# Filling a Greasy Groove with a Three-Helix Binder

A binding site lined mostly with hydrocarbon side chains poses a particular problem. Burying oily surface favors association, but the shapes must match, and any polar group buried along the way needs a partner. The target here, a polyketide cyclase from Bacteroidales, presents such a site: a groove between strands and a helix, with loops at its rim that offer polar groups. The binder is a 66-residue minibinder.

Every structure and every binding effect described below is computed, not measured, and whether any of these designs binds in reality is unknown.

Target sequence: MTSFESKTVRIAHSSERVFELLSDLSNLERFKGALNAPGNEKLKITGYNKDSLSIEVSPIGSITFRIIDREPNKTIKFEAENSPLPLNLWIQLVSTGENETASRITVKAELNPFIKPMVSKPLQEGVDKMADMLVILPYE

Starting binder sequence: MTFEEFLRENRADYERLTPDQLDFVRELYERFRAFRREYGSNFLIMLAHVIELNAAANKYQRLLQQ

In the starting model, the binder's third helix lies along the groove. Its Phe43 sits among the target's Val107, Leu123, Gly126, Val127 and Met130, while Leu44 faces Leu43, Ile55 and Phe65. Nearer the helix's far end, Asn54, Asn58 and Gln61 hydrogen-bond to the target's Asn112. The first two helices cover Phe114, Met118, Val119 and Pro122. Each step below substitutes one or more binder residues and compares the result with the parent sequence, the best design so far.

## The groove-facing side of helix 3

Step 1 places valine in place of Met46. Predicted binding is weaker, and the parent sequence stays. Val46 still touches the target's Pro122, as Met46 did, but nearby Phe43 loses Val107 and Leu123, and Tyr39 loses Glu125. A likely reason is that the smaller valine fills less space beside the target's helix.

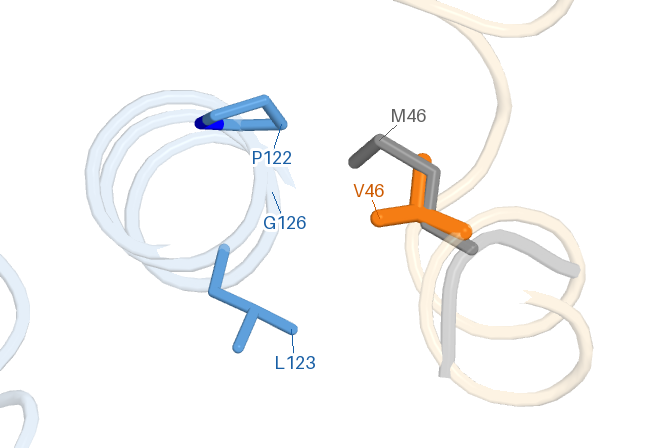
Valine (orange) in place of Met46 (gray), near the target's Pro122, Leu123 and Gly126 (blue). Throughout, dashed lines are the polar contacts of just the one model drawn; the text goes by what most predictions agree on, which may be fewer bonds.

Step 2 combines tryptophan in place of Asn10, methionine in place of Phe43 and lysine in place of Val50. The trio is predicted to diminish binding severely, so the parent is kept. The model no longer settles on a reliable placement, leaving no new contacts to interpret. In the parent, Val50 lies against the target's Val119 and Leu123, where lysine's charge is probably unwelcome, but the three effects cannot be separated.

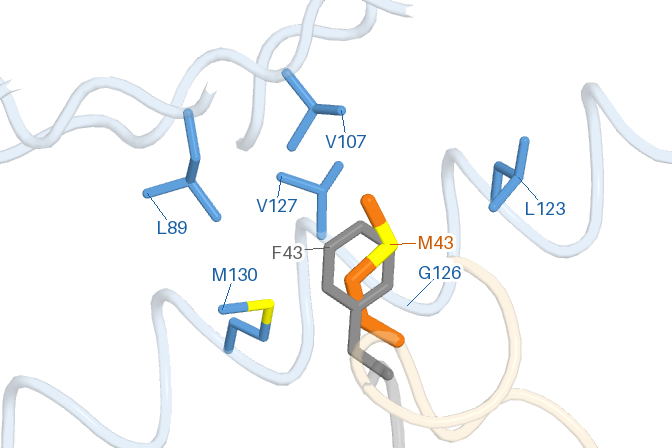
Methionine in place of Phe43, near the target's Leu89, Val107, Leu123, Gly126, Val127 and Met130.

Step 3 introduces phenylalanine in place of Asn10, phenylalanine in place of Leu44 and leucine in place of Asn54. Predicted binding is weaker, and the parent is retained. Phe10 adds Met118 to the existing contact with Phe114, and Phe44 adds Met130. Leu54 gains a contact with Asn112 but gives up the hydrogen bond to that residue's backbone. Leucine's side chain cannot hydrogen-bond, which may offset the extra oily contact.

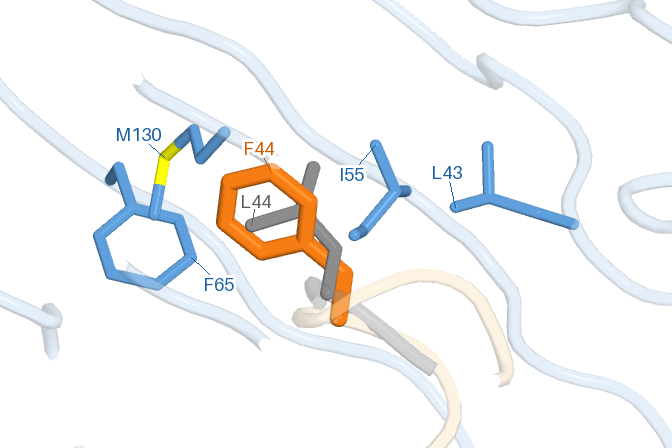
Phenylalanine in place of Leu44, near the target's Leu43, Ile55, Phe65 and Met130.

Step 4 brings leucine in place of Asn10, histidine in place of Phe43 and glutamate in place of Ala57. Again predicted binding is weaker and the parent stands. Leu10 keeps Phe114; His43 keeps most of its neighbors but loses Val107; Glu57 gains a hydrogen bond to Asn112 and touches Phe114 and Ile115. Histidine is more polar than phenylalanine, which may suit this nonpolar pocket poorly, though any of the three could be responsible.

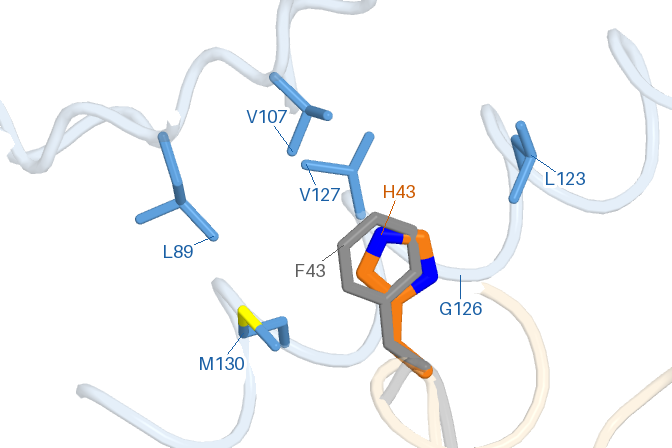
Histidine in place of Phe43, near the target's Leu89, Val107, Leu123, Gly126, Val127 and Met130.

Step 5 tests valine in place of Ala48. Predicted binding is about the same, and the parent is not replaced. Ala48 rests against the target's Val57 and Ile60; the larger valine also reaches Gly61 and Ile63. The added contacts bring no predicted gain, and the model does not show why.

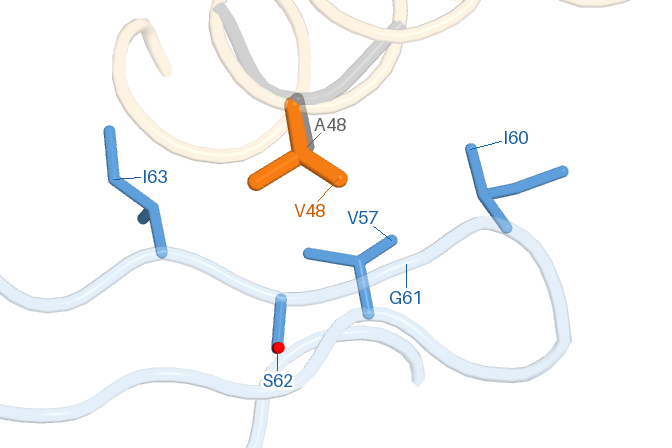
Valine in place of Ala48, near the target's Val57, Ile60, Gly61, Ser62 and Ile63.

## From Asn112 to the strand wall

Step 6 puts proline in place of Asn58. This is predicted to diminish binding, and the parent remains. Asn58 hydrogen-bonds to the target's Asn112, whereas Pro58 makes no lasting contact. Proline's side chain has no group to replace that bond, a plausible reason for the loss. The first helix also shifts its contacts toward Pro117, with Asn10 leaving Phe114.

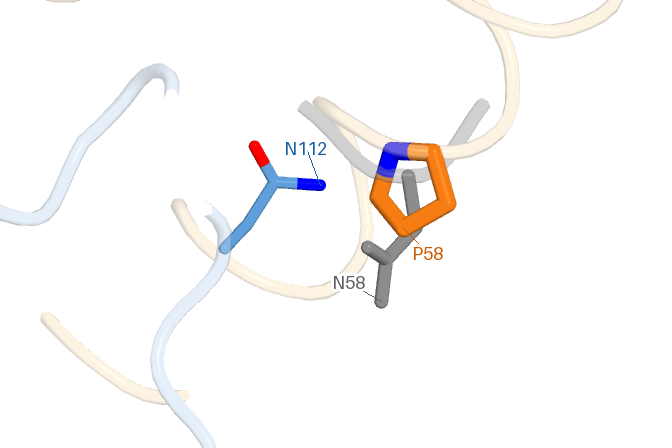
Proline in place of Asn58, near the target's Asn112.

Step 7 makes isoleucine in place of Ala48, methionine in place of Ile51 and isoleucine in place of Asn54. Predicted binding is far weaker, so nothing is carried forward. Ile48 touches many more residues, from Ile55 to Ile63. Met51 exchanges Leu85 for Ile63 and Ser83 while keeping Pro84. Ile54 loses the hydrogen bond to the backbone of Asn112, a polar partner that its hydrocarbon side chain cannot satisfy; that may contribute to the decline.

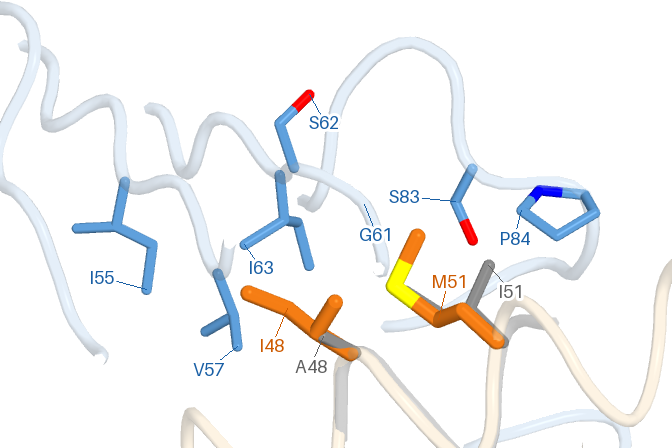
Isoleucine in place of Ala48 and methionine in place of Ile51, near the target's Ile55, Val57, Gly61, Ser62, Ile63, Ser83 and Pro84.

Step 8 joins phenylalanine in place of Tyr29, phenylalanine in place of Leu44 and aspartate in place of Asn58. Predicted binding is far stronger, and this triple variant becomes the parent sequence. Phe29 now meets Met118, which Tyr29 did not steadily touch. Phe44 adds Leu35 and Met130 to its contacts with Leu43, Ile55 and Phe65, while Asp58 preserves the hydrogen bond to Asn112. The larger aromatic surface at position 44 may help, but the gain belongs to the group. The first helix shifts toward Pro117 much as it did with Pro58, so that shift alone does not explain the improvement.

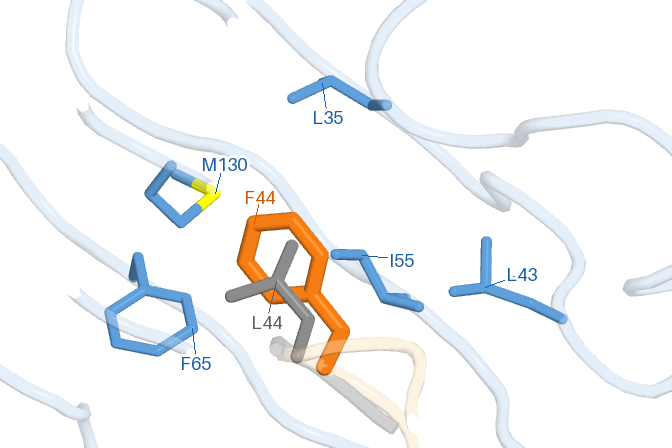
Phenylalanine in place of Leu44, near the target's Leu35, Leu43, Ile55, Phe65 and Met130.

## The loop and the start of helix 3

Step 9 sets leucine in place of Asn42, in the loop before helix 3. Predicted binding is weaker, and the parent is unchanged. Asn42 touches the target's Asn40 and hydrogen-bonds to the backbone of Leu35. Leu42 keeps only the first contact. Losing a polar side chain that had a partner is the probable cost.

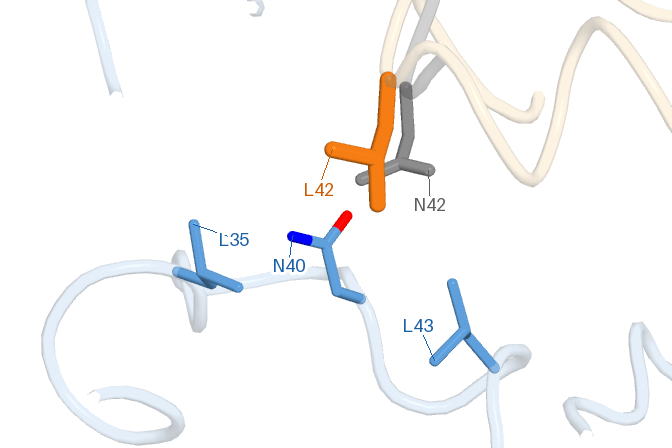
Leucine in place of Asn42, near the target's Leu35, Asn40 and Leu43.

Step 10 uses leucine in place of Tyr14, alanine in place of Ile45 and aspartate in place of Ala48. Together they are predicted to diminish binding, and the parent holds. Leu14 merely grazes Pro117, without Tyr14's contact with Phe114 or its hydrogen bond to that residue's backbone. Ala45 loses Asn40 and Leu43. Asp48 gains Ile60 and Ser62, yet its charge sits among mostly nonpolar neighbors, a possible penalty.

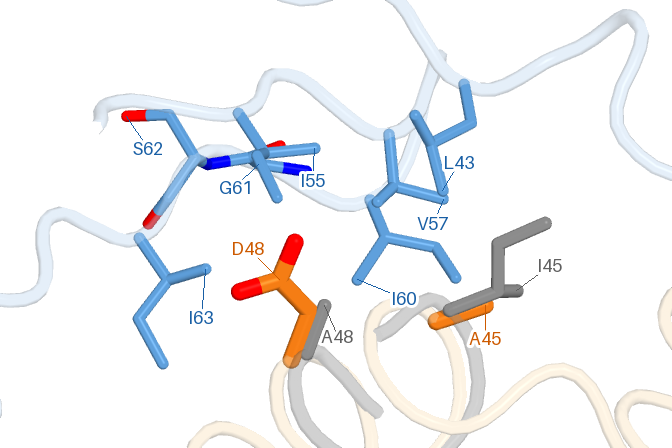
Aspartate in place of Ala48 and alanine in place of Ile45, near the target's Leu43, Ile55, Val57, Ile60, Gly61, Ser62 and Ile63.

Step 11 substitutes tyrosine for Leu17, serine for Phe32 and methionine for Phe35. Predicted binding is about the same, so the parent continues. Tyr17 keeps Phe114. Ser32 only brushes Met118, having lost Val119 and Pro122, and Met35 loses Ile60. Such losses might be expected to cost more; new contacts from Gln21 and Gln61 to Phe114 may compensate.

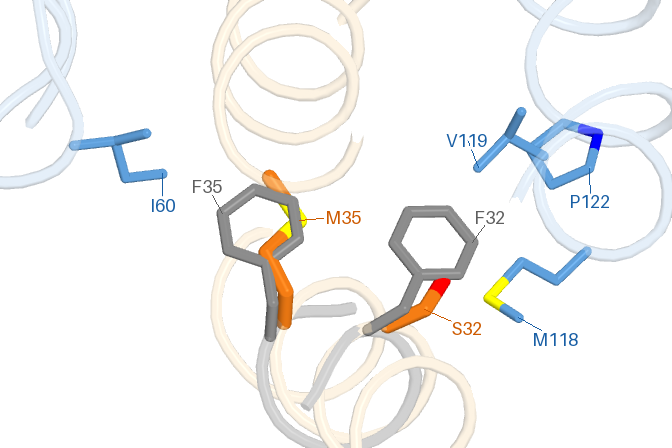
Serine in place of Phe32 and methionine in place of Phe35, near the target's Ile60, Met118, Val119 and Pro122.

Step 12 returns to position 48 with proline in place of Ala48. Predicted binding is stronger, and Pro48 joins the parent sequence. Pro48 keeps Val57 but loses Ile63. Elsewhere, Phe43 gains Val107 and Leu123 and Met46 gains Leu123, while Ser41 loses a hydrogen bond to Lys129. Since this is a single substitution, the gain is its own, but the mixed contacts do not establish a cause.

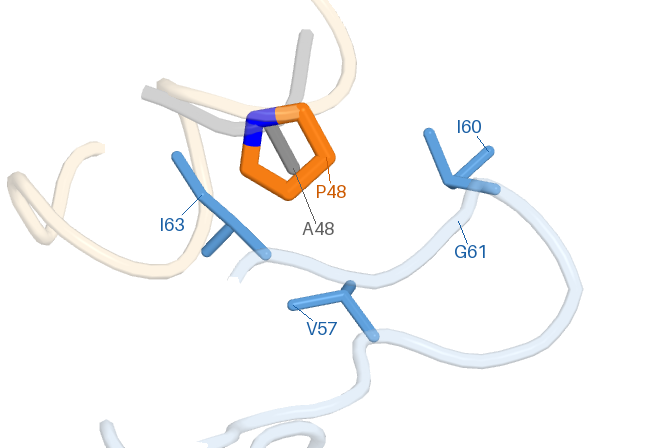
Proline in place of Ala48, near the target's Val57, Ile60, Gly61 and Ile63.

## The first two helices

Step 13 assembles tyrosine in place of Phe6, leucine in place of Asp13 and glutamate in place of Leu28. Predicted binding is far weaker, and the parent is kept. All three positions retain their contacts with Pro117 or Met118, and Tyr6 even adds a hydrogen bond to the backbone of Met118. Glutamate's charge against oily Met118 is one plausible source of the loss.

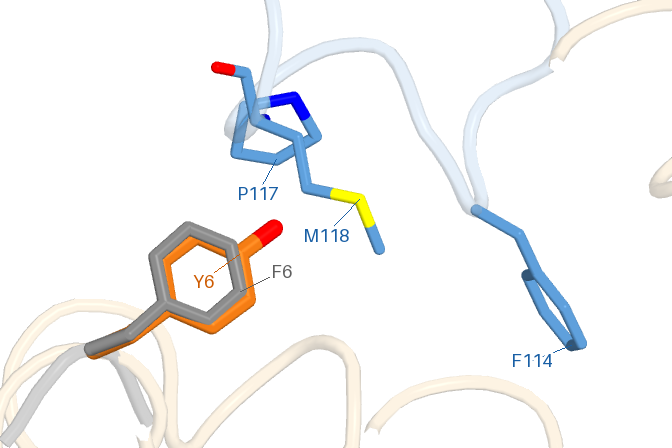
Tyrosine in place of Phe6, near the target's Phe114, Pro117 and Met118.

Step 14 tries glutamine in place of Asn10, leucine in place of Phe32 and phenylalanine in place of Tyr39. Predicted binding is weaker, leaving the parent in place. Gln10 keeps Pro117, Leu32 loses Pro122, and Phe39 keeps Lys42 but loses Ile60. The changes are modest, and the contacts do not single out a culprit.

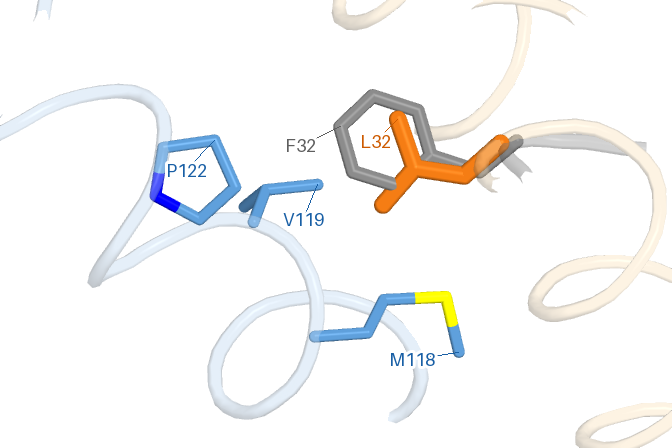
Leucine in place of Phe32, near the target's Met118, Val119 and Pro122.

Step 15 isolates phenylalanine in place of Tyr39. Predicted binding is about the same, and the parent is retained. Phe39 keeps Lys42 and trades Ile60 for Pro59. The tyrosine hydroxyl therefore seems to matter little here, and this substitution alone is unlikely to account for the previous step's loss.

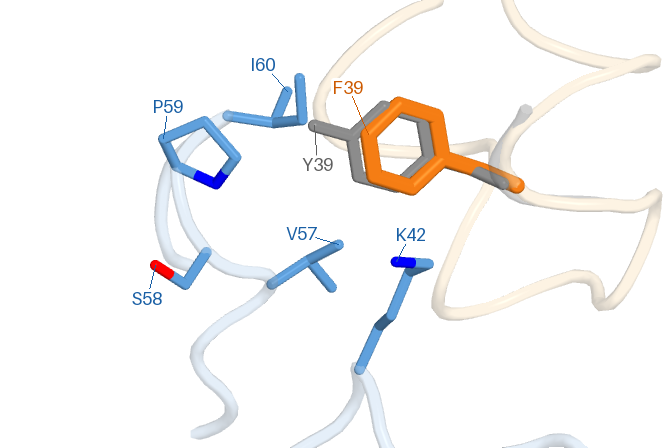
Phenylalanine in place of Tyr39, near the target's Lys42, Val57, Ser58, Pro59 and Ile60.

## The Phe43 pocket and its surroundings

Step 16 installs tryptophan in place of Phe43, alanine in place of Ile51 and glutamate in place of Ala57. The set is predicted to diminish binding greatly, and the parent survives. All three residues keep their listed contacts, yet neighboring Asp58 loses its hydrogen bond to Asn112. A second negative charge beside Asp58 may be unfavorable, though tryptophan's bulk or alanine's small size could matter as well.

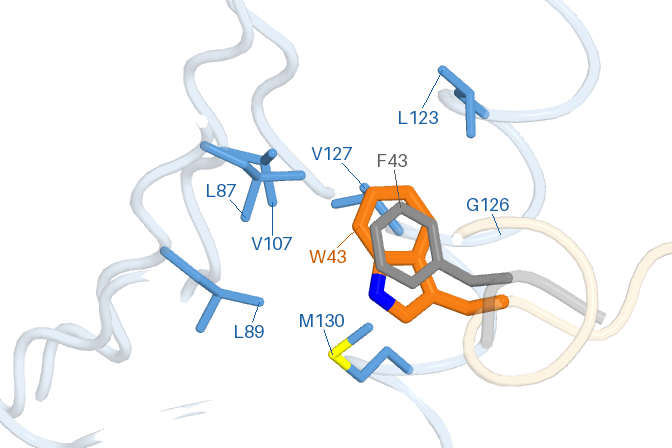
Tryptophan in place of Phe43, near the target's Leu87, Leu89, Val107, Leu123, Gly126, Val127 and Met130.

Step 17 has phenylalanine in place of Tyr14, valine in place of Phe43 and lysine in place of Ala57. Predicted binding is far weaker, and the parent is not changed. Phe14 keeps Phe114 and Pro117 but loses the hydrogen bond to the backbone of Phe114. Val43 holds only Gly126 and Met130, and Lys57 gives up Asn112 and Phe114. Valine is probably too small to fill the space that phenylalanine occupies.

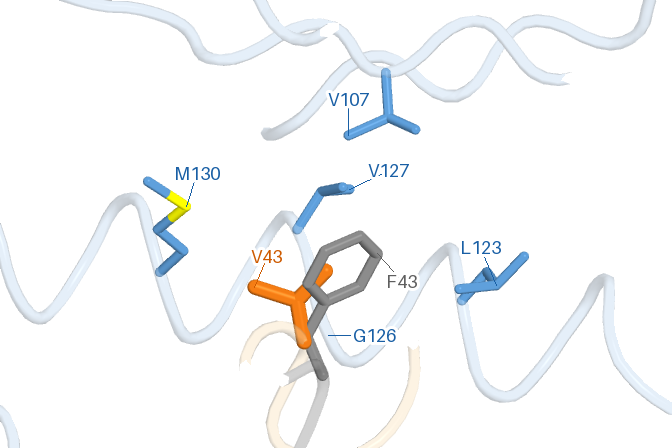
Valine in place of Phe43, near the target's Val107, Leu123, Gly126, Val127 and Met130.

## Around Met118 and Leu43

Step 18 exchanges Leu28 for phenylalanine. Predicted binding is weaker, so Leu28 stays. Phe28 keeps Met118 and adds Ile115, while Ala57 loses Phe114. The larger ring may fit less comfortably, but the contacts offer only weak support for that.

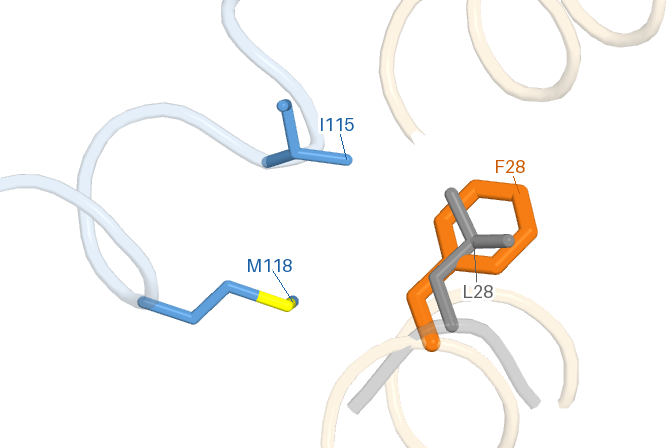
Phenylalanine in place of Leu28, near the target's Ile115 and Met118.

Step 19 groups tyrosine in place of Phe29, valine in place of Ile45 and serine in place of Glu52. Predicted binding is about the same, and the parent remains. Tyr29 keeps Met118; Val45 keeps Leu43 but loses Asn40 and Val57; Ser52 loses a glancing contact with Ile60. These positions appear tolerant of such modest changes, at least in combination.

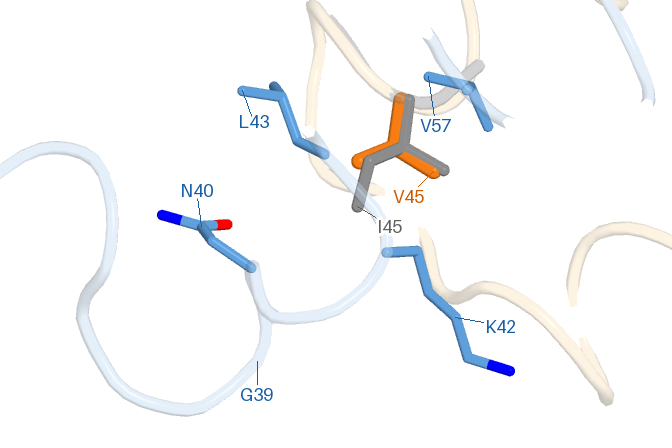
Valine in place of Ile45, near the target's Gly39, Asn40, Lys42, Leu43 and Val57.

## The final design

The best design is the parent sequence from step 12, carrying Phe29, Phe44, Pro48 and Asp58. Its predicted binding is far stronger than that of the starting design.

Final binder sequence: MTFEEFLRENRADYERLTPDQLDFVRELFERFRAFRREYGSNFFIMLPHVIELNAAADKYQRLLQQ

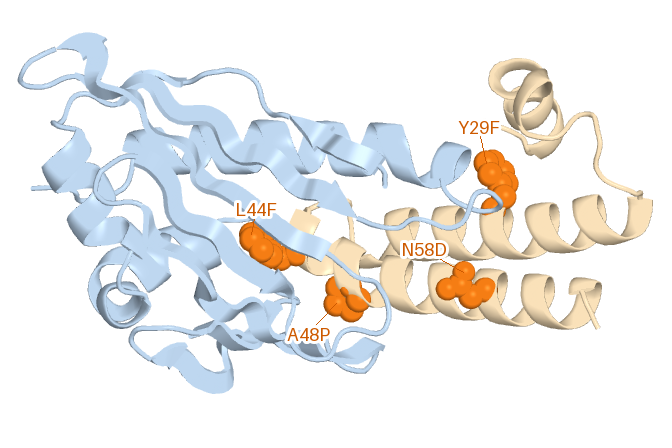
The whole final complex, with the target in pale blue, the binder in pale orange and the side chains that differ from the start as orange spheres.

## What this target wants from a binder

The predictions favor a third helix that fills the groove with well-sized nonpolar side chains. Phenylalanine at position 43 is the preferred choice among those tried: methionine, histidine, tryptophan and valine all appear in weaker designs, though always with other substitutions. Phenylalanine at 44 belongs to one weaker group and one far stronger group, so its benefit is likely but unproven. Met46 is favored over valine by a direct test.

Position 48 shows that more contact is not automatically better. Proline alone is predicted to help, valine alone changes little, and isoleucine and aspartate occur in weaker combinations.

At the rim, the predictions favor polar side chains with partners on the target. Asn42 outperforms leucine, and Asn58 outperforms proline, in single substitutions; aspartate at 58 keeps the bond to Asn112 within the successful trio. Asn54 and Tyr14 also merit keeping, since every design that lost their hydrogen bonds to the target's backbone fared worse, albeit in mixed company.

On the second helix, Leu28 is favored over phenylalanine, and glutamate there is a risk. Positions 32 and 39 look more forgiving: serine at 32 appears in a group that holds steady, and phenylalanine at 39 is neutral by itself. The main things to avoid are unpartnered charge against the oily surface, charged replacements at Ala57, and the exchange of a partnered polar group for extra grease.